Shaping a minibinder against integration host factor subunit alpha

How can a small helical protein cover a surface where greasy side chains lie among charged ones and exposed backbone? That was the problem posed by this site on integration host factor subunit alpha from Fusobacterium, which spread across both helices and strands.

The target had this sequence: MNEMSNIKKGIKGFNTFLKNFMKISNTSEKRARILIENFGEAIKETLLTEEIIRIKKFGSFLLTERKEWIGTLPGSGGKKRVKFSATKTLRFKFPRDVRKKLLEDIEKMRGEKNEKN

The starting binder, 66 residues long, had this one: SDELRRMSFGELIAYAFVMIGVAKREGVARFRRGEVTADQVVDMMEDAANEVLDYATENLNREARQ

The predicted pose of the binder on its target:
């Protein structure tokens, strides 16, 4: 399946997610979108001060970074020290207990859904 | 893609989790065909999320420059 087909599946899946979120939270679409934005904002605000967010039974968000570093501007003759900004990369990882459960569940699927009726 | 670049940070987080589900479905199908291990299916799920989170990183870094 190509990248464009996966993107289409992802967009359809997001629309389904949004509708289910509205049902579970008993909200309008407008309010559901605000709650989704608030969840994202909470992640951003937390990552300003923490290296990792661990959400039990779900996953971890990690902020990896190339650290702030001090170098010399080219052409300054080595006299100007300049800070080069840290670069941040957001990553997701399953915690060890979640990964273990996922592996167990997948192994159980080896024979279940390939059998004929 | 241009659709992902238009998404807000919150939308990208939700989209990443949707893509975990998409990747799991495809990975399990390959696992049943003997093409990948269960560990590789979980890796595919994480990879799918992180491909989306590259766009969230771009969003986050854009805000940090303000």
């Amino acid at each position: 399946m190509n990248e464009m087909s996966n993107i289409k599946k992802g967009i359809k899946g997001f629309n389904t997610f949004l509708k289910n979120f509205m049902k579970i939270s008993n909200t309008s679409e407008k309010r559901a979108r605000i709650l989704i934005e608030n969840f994202g904002e909470a992640i951003k605000e937390t990552l300003l001060t923490e290296e990792i967010i661990r959400i039990k039974k779900f996953g971890s968000f990690l902020l990896t970074e190339r650290k702030e570093w001090i170098g010399t501007l080219p052409g300054s003759g080595g006299k100007k020290r300049v800070k080069f900004s840290a670069t941040k990369t957001l990553r997701f990882k399953f915690p060890r207990d979640v990964r273990k459960k996922l592996l167990e569940d997948i192994e159980k699927m080896r024979g279940e859904k390939n059998e004929k009726n | 893609s241009d659709e992902l670049r238009r998404m807000s940070f919150g939308e990208l987080i939700a989209y990443a989790f949707v893509m975990i589900g998409v990747a799991k479905r495809e990975g399990v199908a390959r696992f049943r065909r003997g093409e990948v291990t269960a560990d590789q299916v979980v890796d595919m799920m994480e990879d799918a999320a992180n491909e989306v989170l590259d766009y969230a990183t771009e969003n986050l870094n854009r805000e940090a420059r303000q």

All structures and outcomes here came from computation, and none from experiment. Each candidate was made from the running best, and its replacements were carried forward only if it came out ahead.

The first candidate carried A16L, and its complex with the target was predicted to form more readily. A16, in the binder's second helix, had made no steady contact, whereas leucine reached F61 on a target strand. The longer side chain probably filled unused hydrophobic space, although neighboring contacts also shifted. A16L was carried forward.

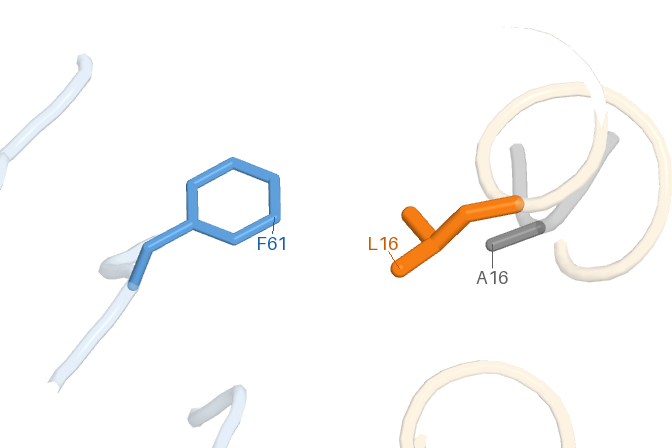
A16L is shown near target F61, with the old side chain gray, the new one orange and the target's residues blue. Here and below, any dashes link polar atoms that lie close in one sampled model; a bond that most other predictions lack is treated as absent in the text.

Adding a hydroxyl in the same helix, F9Y, weakened predicted binding. Phenylalanine had rested against target G40, K44 and L90. Tyrosine lost L90, and the hydrogen bonds from binder T57 and N61 to that strand's backbone disappeared too. The polar tip may have been hard to accommodate there.

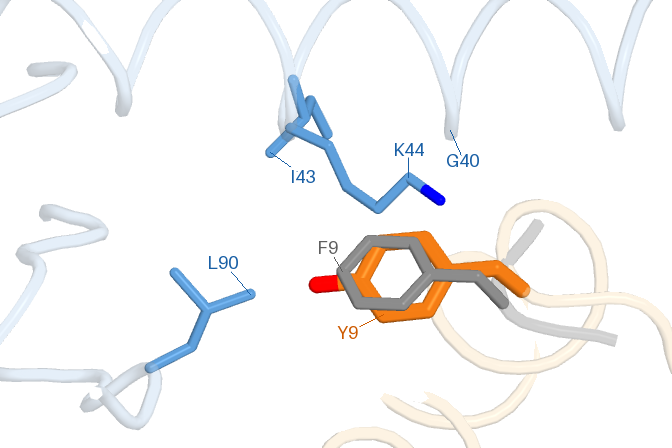
F9Y is shown with target G40, I43, K44 and L90.

The binder bearing V18L+E46M was expected to stick worse than the running best. In the second helix, V18 had lain over target G10 and G13, while leucine touched F14 instead. In the third, methionine lay against target K93 and F94 but gave up glutamate's hydrogen bond to the F94 backbone and its salt bridge to R99. Either replacement could have been responsible.

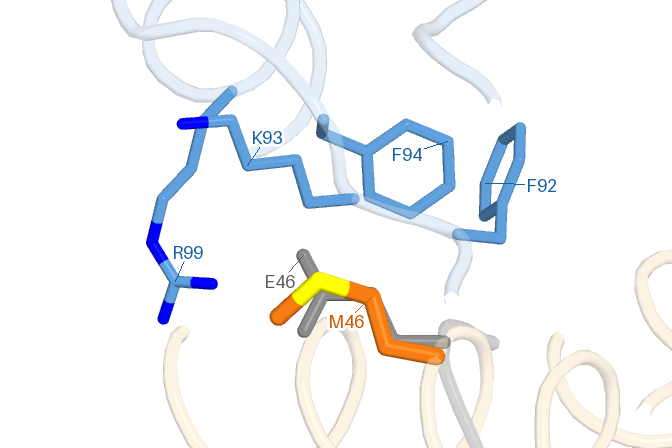
E46M is shown with target F92, K93, F94 and R99.

With V18W+A38Y set against the running best, the computed advantage went to the running best, by a wide margin. Tyrosine, in the third helix, met target I106 and E107 just as alanine had. Tryptophan extended beyond the glycines to target T16 and F17, while binder V22 lost target K9. Glycines let helices approach closely, so a bulky ring may have wedged them apart, though its effect was not isolated.

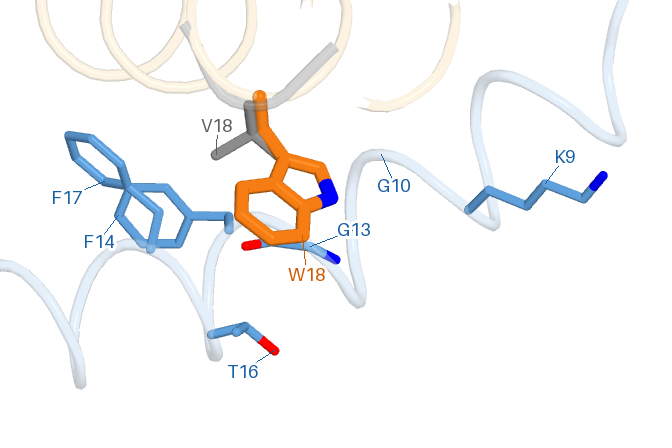
V18W is shown with target G10, G13, T16, F17 and their neighbors.

The F9Q+D43W variant was modelled as associating far less readily than the running best. Neither new side chain held a steady contact. Glutamine surrendered the ring's packing against target G40, K44 and L90, and tryptophan removed a salt bridge from the third helix to target R99. Both losses plausibly mattered.

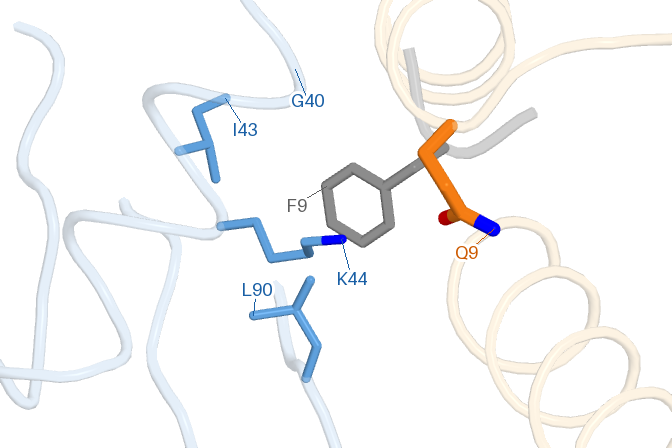
F9Q is shown with target G40, I43, K44 and L90.

When the binder underwent M19E+A38V, its complex was predicted to form less readily. M19, in the second helix, had only grazed target N6 and G10, and glutamate found no lasting partner. Valine added target L103 to alanine's contacts, but binder L16 lost target F61 and binder V22 lost target K9. An unpaired charge or a shifted fit may have outweighed the extra packing.

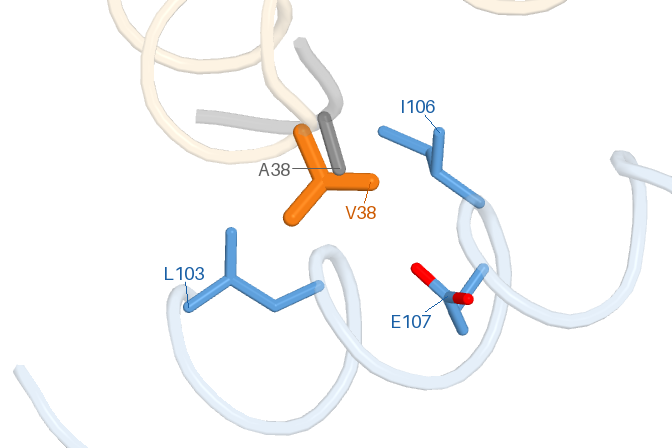
A38V is shown with target L103, I106 and E107.

A pair of polar replacements in the second helix, V18E+F31Q, greatly weakened computed binding. Glutamate left the target's glycines for F14. F31 had covered I106, E107 and R110 on the target's last helix, and glutamine retained only R110. Both patches probably preferred a nonpolar partner.

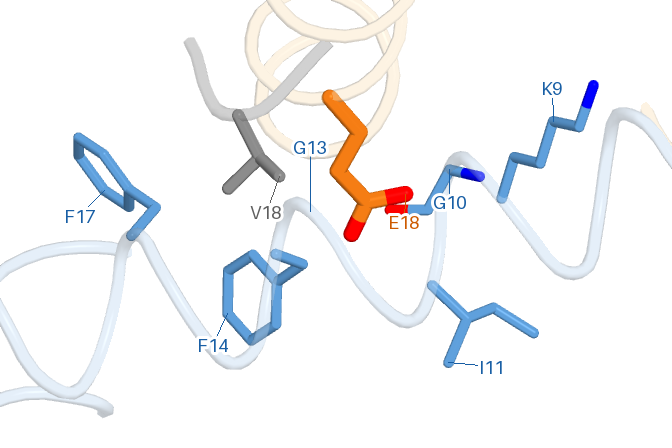
V18E is shown with target G10, G13, F14 and their neighbors.

The binder bearing Y15F+T57S was predicted to stick better than the running best. Y15, in the second helix, had leaned on target G10, and phenylalanine reached I11 and F14 as well. In the third helix, serine preserved threonine's hydrogen bond to the backbone of target L90. Shedding the hydroxyl may have let the ring settle among hydrophobic neighbors, but neither replacement was tested alone. Both joined A16L in the running best.

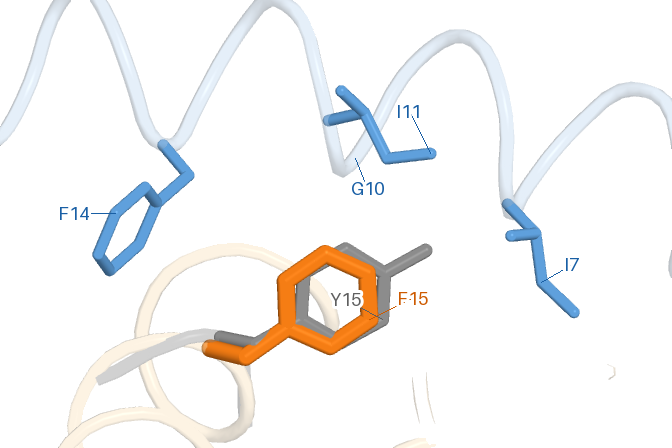
Y15F is shown with target I7, G10, I11 and F14.

Between V18Y+L53A and the running best, predicted binding strongly favored the running best. Tyrosine kept valine's partners, target G10, G13 and F17, but binder M19 and V22 came away from that helix. L53, in the third helix, had spanned target F61, L90, R91 and F92, whereas alanine reached only L90. Crowding in one place may have accompanied a cavity in the other.

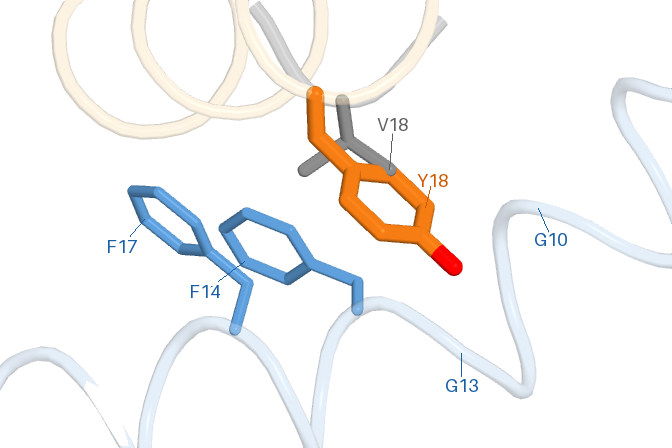
V18Y is shown with target G10, G13, F14 and F17.

The L53V variant was computed to associate far less readily than the running best. Valine still touched target L90 and R91 but fell short of the rings of F61 and F92. Because this replacement stood alone, it suggested that being hydrophobic was not enough here, and that leucine's reach and shape mattered.

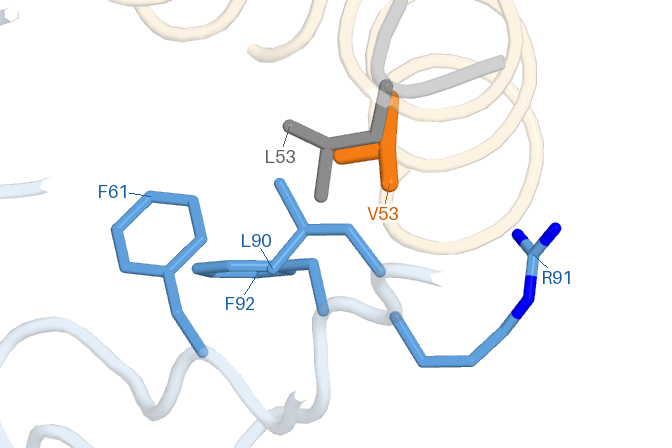
L53V is shown with target F61, L90, R91 and F92.

With I13K+M45I in the binder, the complex was expected to form far less readily. I13, in the second helix, had nestled against target F39 and I43, and M45, in the third, against F94 and L102. The candidate could not be placed reliably on the target, so its contacts were unknown. Burying lysine's charge was a plausible cost, but the branched isoleucine could also have contributed.

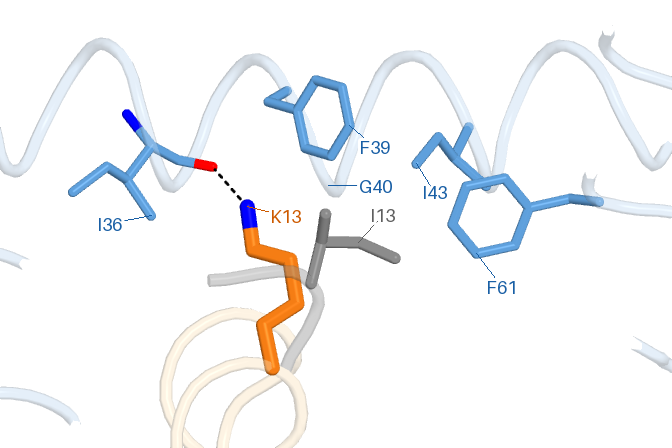
I13K is shown with target I36, F39, G40, I43 and F61.

Nearby replacements in the second helix, I13L+F15H, sharply weakened modelled binding. Leucine kept target I43 but traded F39 for G40. Histidine kept target G10 but lost I11 and F14, and the salt bridge from binder E11 to target R33 also went. Altered branching and a smaller, more polar ring may both have covered the hydrophobic surface less well.

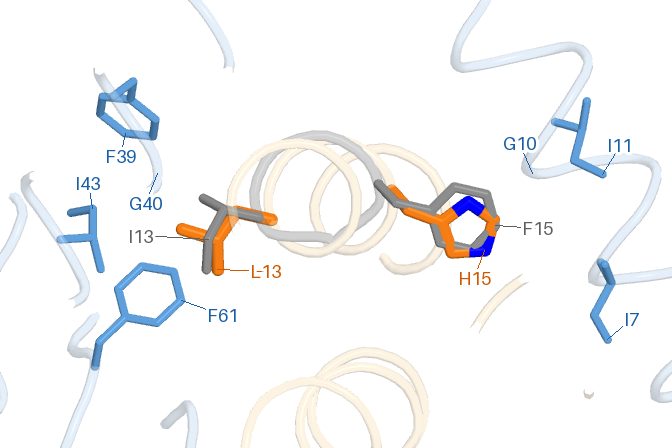
I13L+F15H is shown with target G10, I11, F39, G40, I43 and their neighbors.

The binder bearing F17L+R30Q was predicted to stick about as well as the running best. Both positions lay in the second helix. Leucine maintained the contact with target F58, while arginine had only brushed target M1 and glutamine made no steady contact. Apparently little of importance changed, and the pair was not kept.

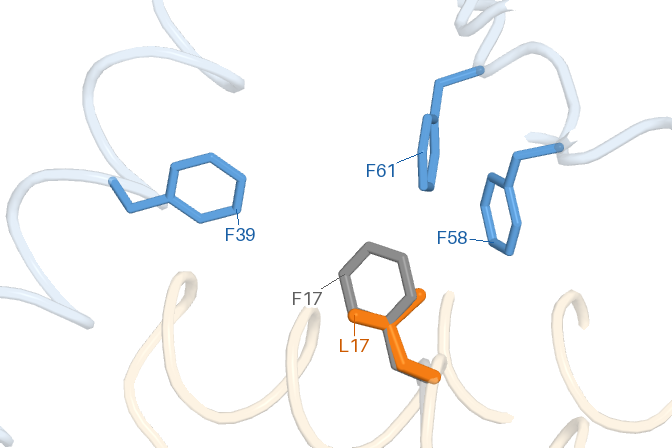
Binder F17L is shown with target F39, F58 and F61.

F17Y against the running best was roughly a tie in computed binding. Tyrosine stayed on target F58 and also touched the target's own F17. This position seemed to have room for a hydroxyl, but the added contact brought no clear benefit, so phenylalanine remained.

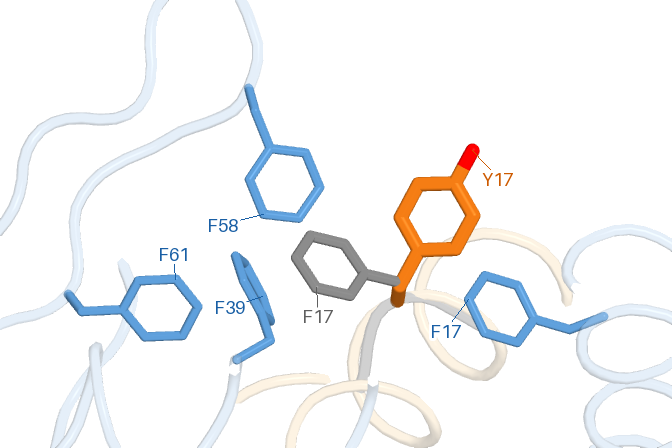
Binder F17Y is shown with target F17, F39, F58 and F61.

The E26D variant was expected to associate about as readily as the running best. Glutamate, in the second helix, had formed a salt bridge with target K9, while the shorter aspartate merely skimmed N6. That bridge may have been worth little, or a new one between binder R32 and target E112 may have compensated. The running best stood.

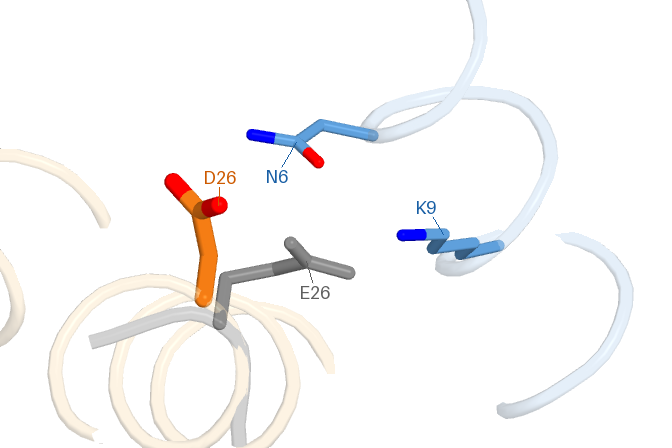
E26D is shown with target N6 and K9.

When the binder underwent F9L, its complex was predicted to form less readily. Leucine held target G40 and K44 but missed L90. Tyrosine and glutamine had lost that contact too, which suggested that phenylalanine was particularly suited to bridging the target's helix and strand.

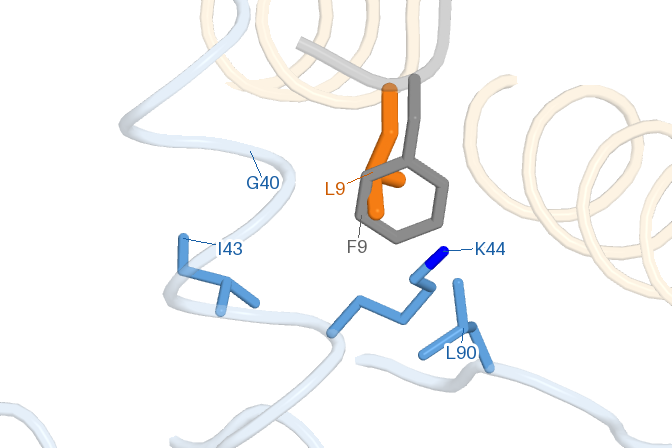
F9L is shown with target G40, I43, K44 and L90.

The best design overall therefore carried Y15F+A16L+T57S. It was predicted to bind far better than the starting binder, with a confidently modelled interface.

Its sequence was: SDELRRMSFGELIAFLFVMIGVAKREGVARFRRGEVTADQVVDMMEDAANEVLDYASENLNREARQ

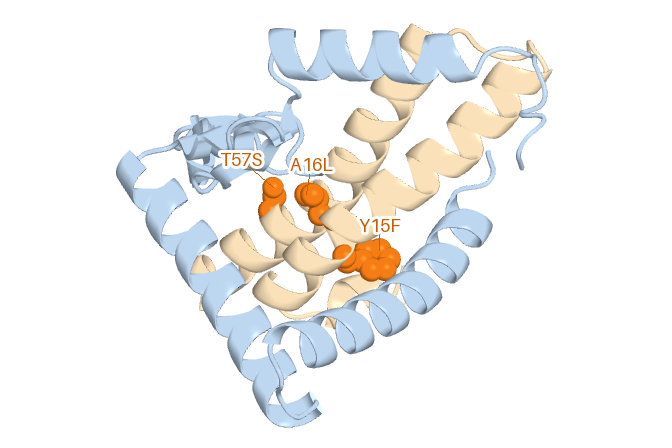
The whole final complex is shown with the target pale blue, the binder pale orange and the side chains from Y15F+A16L+T57S as orange spheres.

What the predictions favored, then, was closely fitted hydrophobic packing. The clearest cases were phenylalanine at binder position 9 reaching target L90, leucine at 16 meeting target F61, and leucine at 53 spanning target F61 and F92. Paired replacements pointed, less certainly, to phenylalanine at binder positions 15 and 31, isoleucine at 13, methionine at 45, and a compact valine at 18 opposite the target's glycines.

Around that core, the favored binder kept acidic D39 and D43 beside target R99, and used E46 and S57 to hydrogen-bond with the target's backbone. Binder positions 17 and 26 tolerated the conservative replacements tried. The predictions went against shortening binder L53 or exchanging F9, and against candidates that enlarged V18 or brought polar or charged groups onto the hydrophobic patches.